Sequence variation in a minibinder against a TipAS domain protein

The target is a TipAS antibiotic-recognition domain-containing protein from Clostridia.

Target sequence: MKSHETEVRSRWGNTDAYREHEQKTKNYTKEKWTETNDGLMAIFAEFAAVKASGARSDSAEAQALAAKLQAHITENYYTCTGEILAGLGKMYVADERFKNNIDKYGKGTAEFASGAIAIFCGNV

Starting binder sequence: GRREAVERALERFAELLSEGRPIEGIAVILEAVDEIAGDDELFEELLERALEIVANNPGAAAAFEASKPGVLEDLEEFIRETRERARQ

This is the structural model for those sequences.
């Protein structure tokens, strides 16, 4: 029996967002998955560049990147509501593992992106 | 041995995550937990490496976060709960 798979699905597989994710991506090739995941990480590289330019999290450039992140997730994974995006922003700084991976693009990138996302979600 | 089983499970997990199959991926981890539940050191290594693999796959992490906030904390708790059941 696949009791572990059933258990995991009952814990994370029953939301509308997750079901949409499965439907949208069921025919993705390995190439499409690579492209989609790389595109997501590229947005964090852009956050790092904007931060390095001296822009603030509430700048037009940082806010455009928060919007770009929401659009990328919505287009390629599932409908990323403001509530979901706000949760993602908190996740990026809540766990050292996420923070460290994002900060590979530049120290403080995760905090900068999190701040920009929080402002963006308060404006939408 | 047991270490080789852990390495295979982690490799399969990373592969499944990058193919958009995270539920199957976590199930592979839990099967490995069942096999090594009595080995404290190997369990902690499996747990830490699995969480790191999720953190390195932001697309998979985003999918889980949409389901339930705090995905890494929740996954760690679930893996530890599974270990405790396997030790019973």
């Amino acid at each position: 029996m696949k009791s572990h798979e059933t258990e995991v699905r009952s814990r994370w597989g029953n939301t509308d967002a997750y079901r949409e994710h499965e439907q949208k991506t069921k025919n993705y090739t390995k190439e499409k998955w690579t492209e989609t995941n790389d595109g997501l990480m590229a947005i964090f590289a852009e956050f790092a560049a904007v931060k390095a330019s001296g822009a603030r999290s509430d700048s037009a450039e940082a806010q455009a990147l928060a919007a770009k992140l929401q659009a990328h997730i919505t287009e390629n994974y599932y409908t990323c509501t403001g509530e979901i995006l706000a949760g993602l922003g908190k996740m990026y700084v809540a766990d050292e593992r996420f923070k460290n991976n994002i900060d590979k693009y530049g120290k403080g990138t995760a905090e900068f992106a999190s701040g920009a996302i929080a402002i963006f979600c308060g404006n939408v | 041995g047991r270490r080789e089983a852990v390495e295979r499970a982690l490799e399969r997990f990373a592969e499944l995550l990058s193919e958009g199959r995270p539920i199957e991926g976590i199930a592979v981890i839990l099967e490995a937990v069942d096999e090594i539940a009595g080995d404290d050191e190997l369990f902690e290594e499996l747990l830490e490496r699995a969480l790191e693999i999720v953190a390195n796959n932001p697309g998979a992490a985003a999918a889980f976060e949409a389901s339930k906030p705090g995905v890494l904390e929740d996954l760690e708790e679930f893996i530890r709960e599974t270990r405790e059941r396997a030790r019973q």

Every structure and every change in binding described here is a computed prediction, not a measurement.

The first design carries the swap L75M, in helix 5 of the binder, and the modelled interaction gets much weaker. Leu75 rests against the target's Trp12 in the starting design, whereas with methionine the binder cannot be placed reliably on the target. A longer, more flexible side chain may fit this space less well than branched leucine, but there are no dependable new contacts to confirm that. Leucine stays.

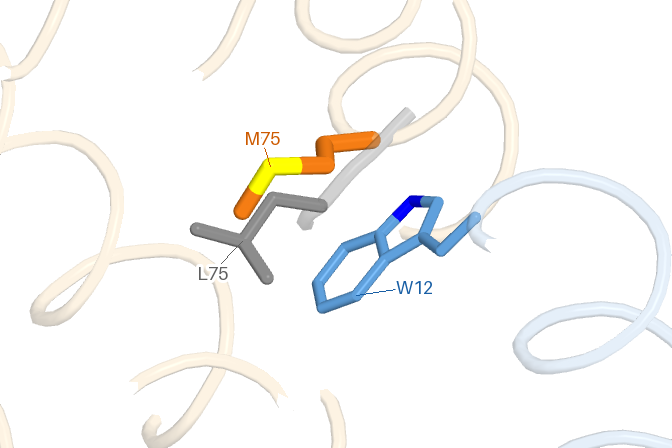
The L75M swap beside the target's Trp12, with the old side chain in gray, the new one in orange and the target in blue. The close-ups each come from a single predicted structure, whose polar contacts are dashed; the text follows the consensus of the predictions, so the two can differ.

With R85N, toward the end of the same helix, the modelled interaction is essentially unchanged. The binder's Arg85 forms a salt bridge with the target's Glu7, while the shorter, neutral asparagine finds no lasting partner. The bridge therefore seems to contribute little, and the starting design remains the best so far.

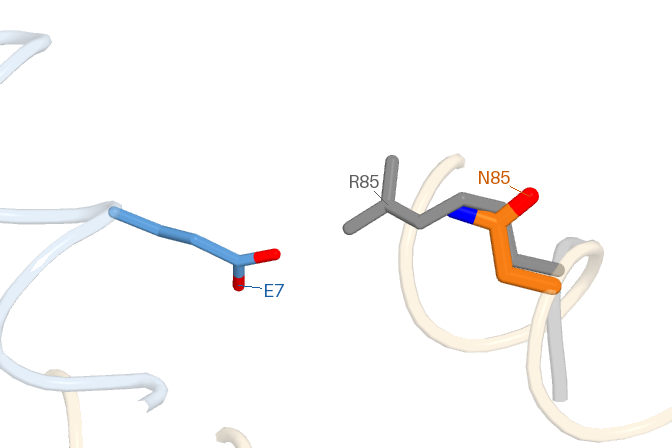
The R85N swap and the target's Glu7.

R85K also leaves the modelled interaction about where it was. Lysine preserves the positive charge but only grazes the target's Glu7, so the salt bridge is again lost at no evident cost. Arginine is retained.

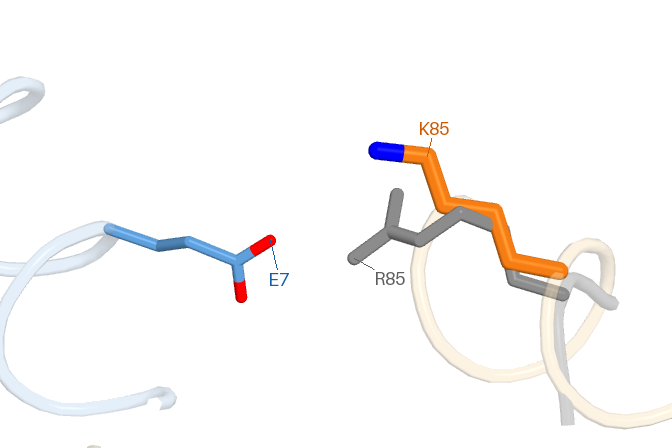
The R85K swap and the target's Glu7.

In helix 1, S18V makes no appreciable difference to the modelled interaction. Serine and valine alike lie at the edge of contact with the target's Trp33 and Asn37, probably too far out for the added hydrophobic surface to be buried. The swap is not kept.

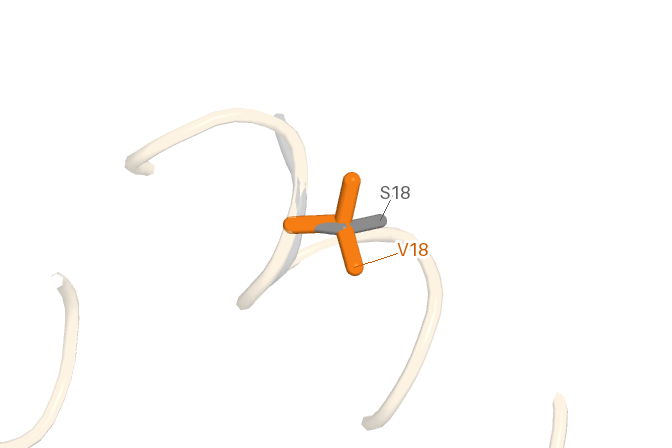
The S18V swap, with no target residue near enough to be drawn.

The modelled interaction weakens when helix 3 receives A55L. The binder's Ala55 sits against the target's Arg97 and Phe98, and leucine reaches no new partner. Meanwhile the salt bridges from the binder's Glu48 and Glu77 to the target's Arg97 and Arg11, respectively, disappear, as does the hydrogen bond from the binder's Asn56 to the target's Asn101. The extra bulk may be pushing apart surfaces that already meet closely, and alanine stays.

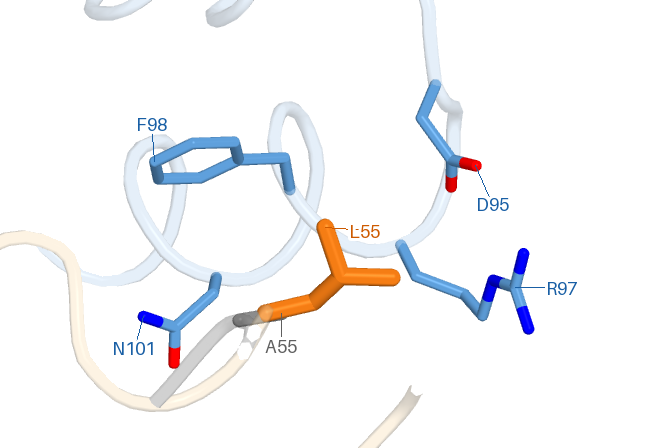
The A55L swap among the target's Asp95, Arg97, Phe98 and Asn101.

The next design, A27F in helix 2, gives a weaker modelled interaction. Phenylalanine keeps alanine's contacts with the target's His4 and Glu5 and extends to Val8. The binder's Ser18 also gains a backbone hydrogen bond to the target's Asn37, and the binder's Glu24 is no longer near the like-charged target residue Glu5. These changes look favorable and do not explain the result. The swap is dropped.

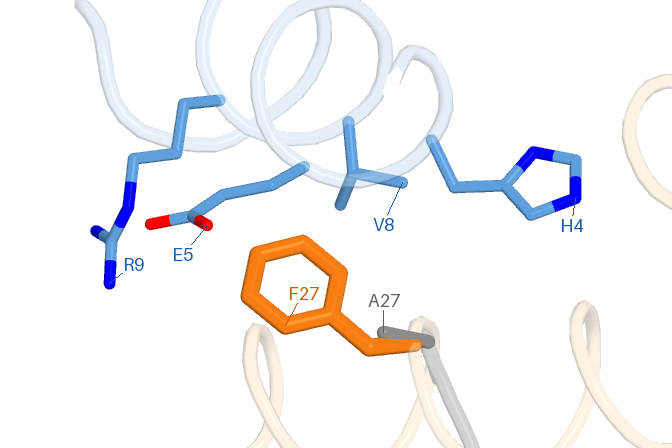
The A27F swap with the target's His4, Glu5, Val8 and Arg9.

Placing G20F in the loop between helices 1 and 2 weakens the modelled interaction. Glycine only brushes the target's His21 and Trp33. Phenylalanine lies against both, reaches Asn37 and Tyr77, and makes a backbone hydrogen bond to His21, but the binder's Pro58 loses touch with the target's Leu40. The loop may need glycine's backbone freedom, or the ring may alter how the binder sits. The starting design is still the best so far.

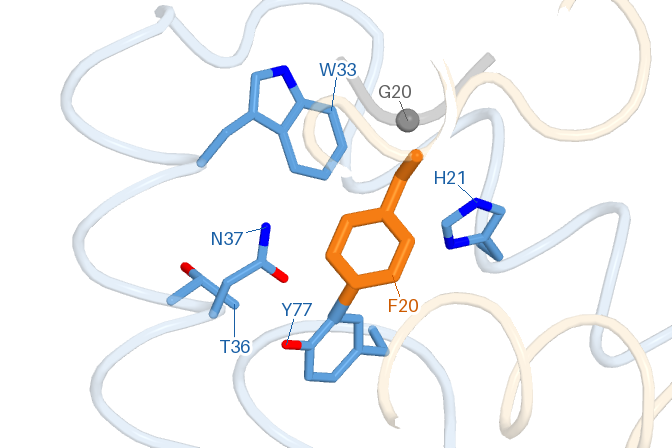
The G20F swap with the target's His21, Trp33, Thr36, Asn37 and Tyr77.

With A63V, in helix 4, the modelled interaction gets stronger. Alanine touches the target's Tyr18 and His21, and valine keeps both while adding Tyr78. Its two extra methyl groups plausibly fill spare room among these aromatic rings. The gain comes even though the binder's Pro22 and Leu75 lose contact with the target's Tyr18 and Trp12, respectively. This becomes the best design so far, and Val63 is carried forward.

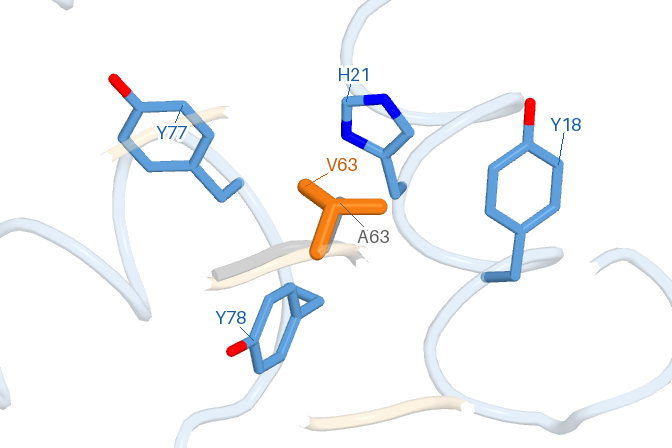
The A63V swap among the target's Tyr18, His21, Tyr77 and Tyr78.

On that background, E65G leaves the modelled interaction much the same. The binder's Glu65 lies along the target's Leu88 and Met91, which glycine scarcely reaches. Elsewhere the binder's Val71 meets the target's Met91 and its Pro22 returns to the target's Tyr18, while its Ser67 stops resting on the target's Trp12. These shifts may offset one another, or glutamate may offer a hydrophobic surface little to begin with. The swap is not adopted.

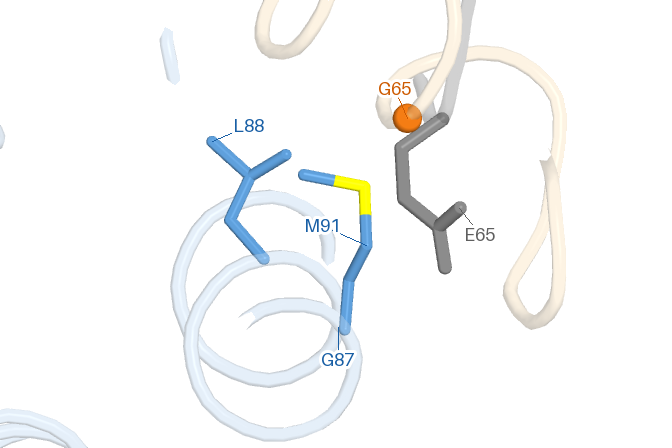
The E65G swap beside the target's Gly87, Leu88 and Met91.

L72D, in helix 5, makes the modelled interaction far weaker. Leucine nestles against the target's Asp95, Arg97 and Phe98, whereas aspartate holds no stable contact and the binder changes position. The binder's Ser67 loses its hydrogen bond to the backbone of the target's Trp12, and the binder's Asp74 loses its salt bridge to the target's Arg11. A charged group is probably costly to bury against Phe98, especially a negative one near Asp95. Leu72 is retained.

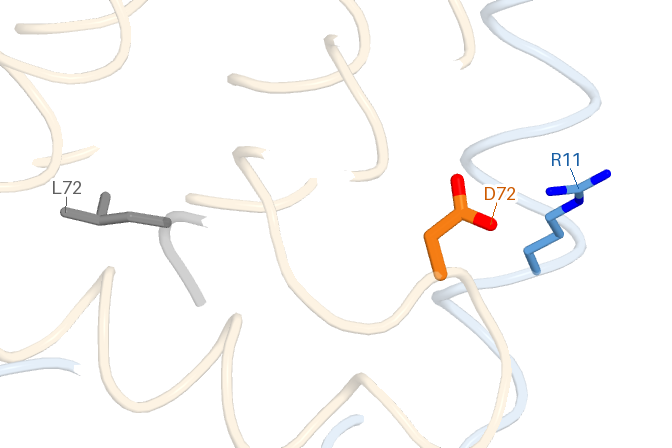
The L72D swap and the target's Arg11, with the old binder laid onto the new pose.

A weaker modelled interaction follows from I23N in helix 2. Isoleucine spans the target's Val8, Arg9 and Tyr18. Asparagine still touches Val8 and Tyr18 and forms a hydrogen bond to the tyrosine, but gives up Arg9. The new bond apparently fails to repay the loss of hydrophobic packing, so isoleucine stays.

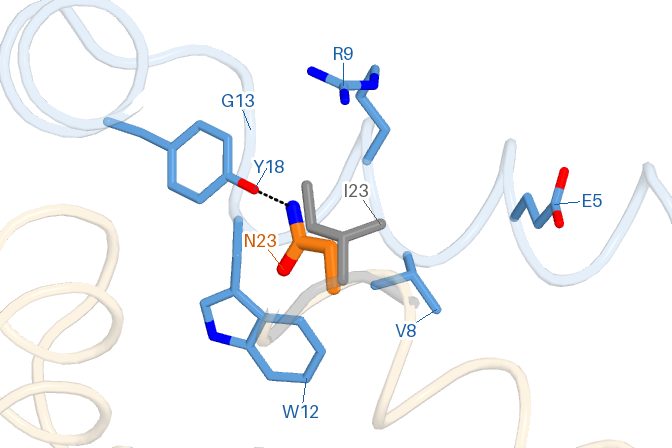
The I23N swap with nearby target residues, including Val8, Arg9 and Tyr18.

The modelled interaction holds steady under S18A. In the best design so far, the binder's Ser18 has a backbone hydrogen bond to the target's Asn37, and alanine preserves it, which suggests that the hydroxyl is dispensable. The binder's Pro22 regains the target's Tyr18 while its Ser67 lets go of the target's Trp12. The swap is not carried forward.

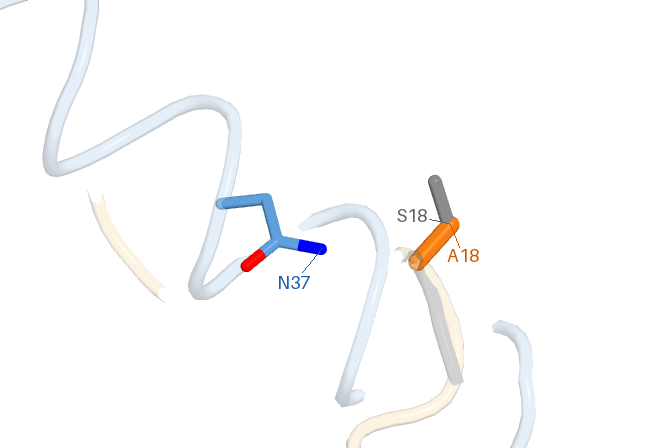
The S18A swap and the target's Asn37.

F78Q, in helix 5, has little effect on the modelled interaction. Phenylalanine covers the target's Glu7, Val8, Arg11 and Trp12, while glutamine leans on Arg11 and hydrogen bonds to Trp12. That tryptophan also gains a contact from the binder's Val71 and loses its hydrogen bond to the binder's Asp74. The new arrangement may roughly compensate for the missing ring, and the best design so far keeps Phe78.

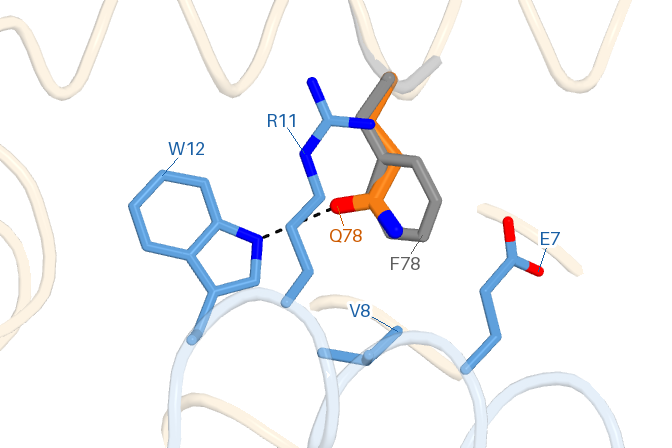
The F78Q swap with the target's Glu7, Val8, Arg11 and Trp12.

When P58L is introduced early in helix 4, the modelled interaction strengthens. Proline contacts the target's Leu40, Met41 and Phe44. Leucine gives up Leu40 but extends to Phe98 and Ile102, and probably fills this hydrophobic pocket more completely. Nearby, the binder's Glu52 trades a hydrogen bond to the target's Asn101 for packing against the target's Arg97, and the binder's Asn56 settles against Asn101. The best design so far now carries both A63V and P58L.

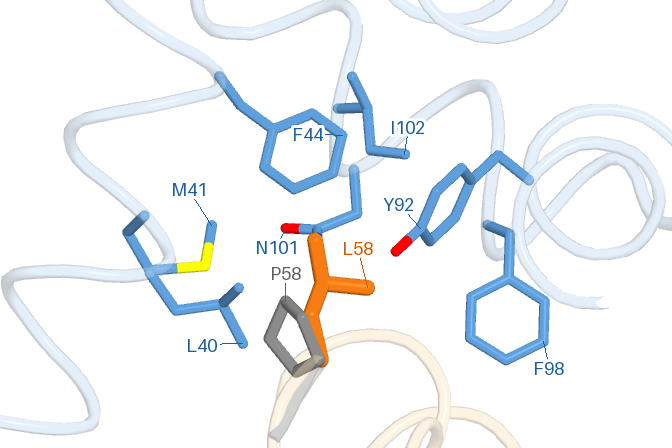
The P58L swap with surrounding target residues, including Leu40, Met41, Phe44, Phe98 and Ile102.

Adding L72K to that design weakens the modelled interaction. Lysine keeps none of leucine's contacts with the target's Asp95, Arg97 and Phe98, although its charge could in principle pair with Asp95. The binder's Val63, Glu65 and Ala66 also lose the target's Tyr78, Met91 and Ile84, respectively, though Ala66 gains a backbone hydrogen bond to the target's Thr15. Since both charges fare poorly here, the site appears to need a hydrophobic side chain, and leucine remains.

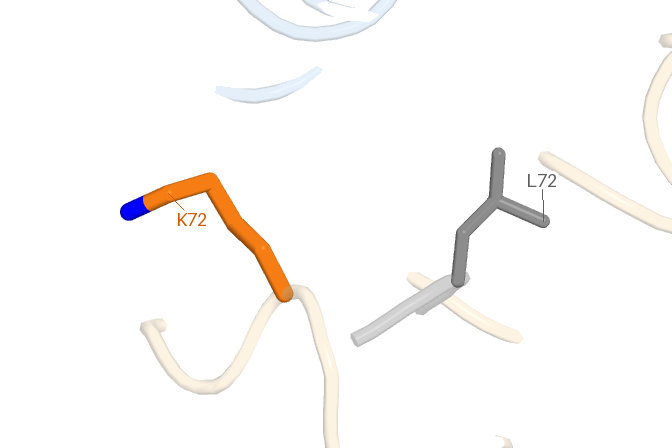
The L72K swap, with the old binder laid onto the new pose and no target residue near enough to be drawn.

With V63H, the modelled interaction gets weaker. Histidine hydrogen bonds to the target's His21 and lies against both it and Tyr77, but abandons valine's contacts with Tyr18 and Tyr78. Taken with the alanine result, this suggests a space suited to a compact nonpolar group, which alanine underfills and a polar ring fits poorly. Val63 stays.

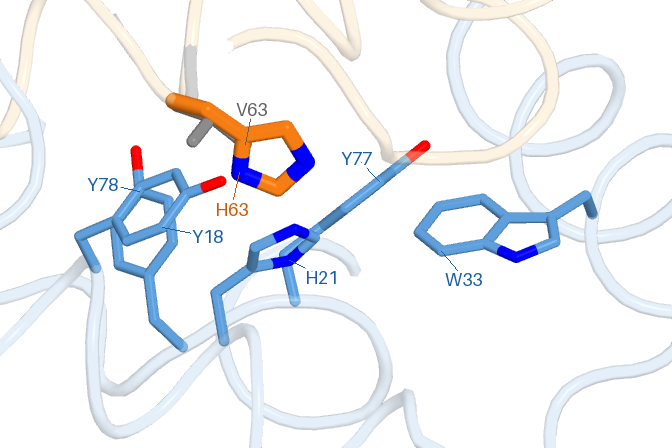
The V63H swap among the target's Tyr18, His21, Trp33, Tyr77 and Tyr78.

The charge reversal E77R, in helix 5, leaves the modelled interaction about as strong as before. A salt bridge to the target's Arg11 gives way to two neighboring positive charges, and the binder's Glu81 loses its own bridge to Arg11. These pairings are perhaps exposed enough for water to screen them. The swap is not kept.

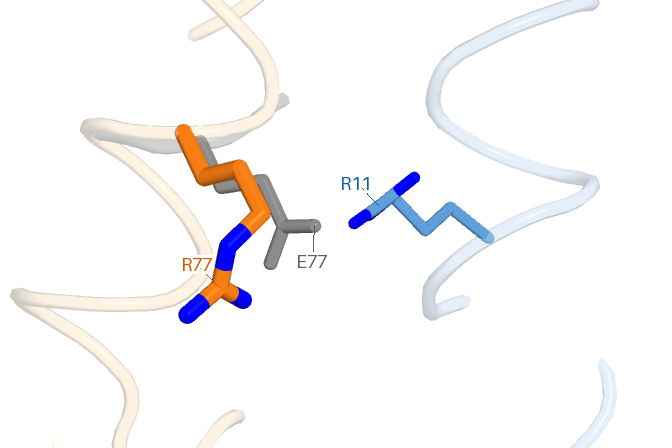
The E77R swap and the target's Arg11.

F64L, in helix 4, yields a stronger modelled interaction. Phenylalanine and leucine both rest on the target's Trp12, so the direct contact does not explain the gain. The binder's Gly20 acquires a backbone hydrogen bond to the target's His21, and its Asp34 now packs against the target's His4, while Trp12 loses a hydrogen bond from the binder's Asp74 and contact with its Leu75. The smaller side chain may let the binder seat itself differently. The swap is kept.

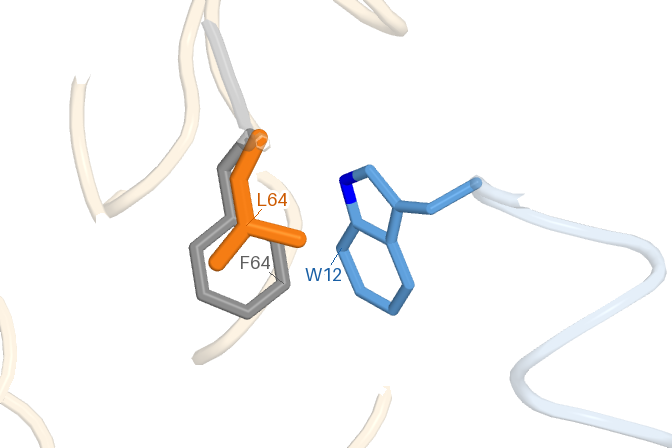
The F64L swap and the target's Trp12.

The best design overall combines P58L, A63V and F64L. Its modelled interaction is much stronger than that of the starting design, and its interface is predicted with confidence.

Final binder sequence: GRREAVERALERFAELLSEGRPIEGIAVILEAVDEIAGDDELFEELLERALEIVANNLGAAAVLEASKPGVLEDLEEFIRETRERARQ

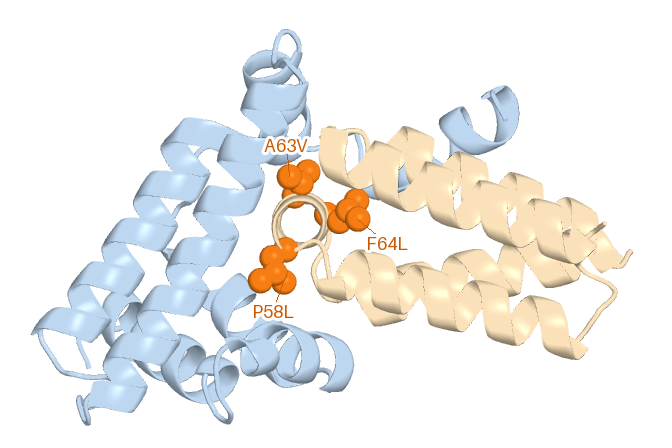
The whole final complex, with the target in pale blue, the binder in pale orange and the side chains that differ from the start as orange spheres.

Against this target, the predictions favor aliphatic side chains matched in size to the space available. Binder helix 4 does best with leucine at 58, facing the target's Met41, Phe44, Phe98 and Ile102, valine at 63 among the target's Tyr18, His21 and Tyr78, and leucine at 64 on the target's Trp12. The binder's Ile23, against the target's Val8 and Tyr18, and its Leu72, against the target's Phe98, support this core. Leu75 is also worth preserving, although it has no direct target contact in the final complex. Binder positions 18, 65 and 78 tolerate the swaps tried, and the salt bridges from 77 and 85 appear individually expendable. The predictions disfavor a charge at 72, polar replacements at 23 and 63, methionine at 75, and bulky side chains in place of the binder's Gly20, Ala27 and Ala55, even where the larger residue touches more of the target.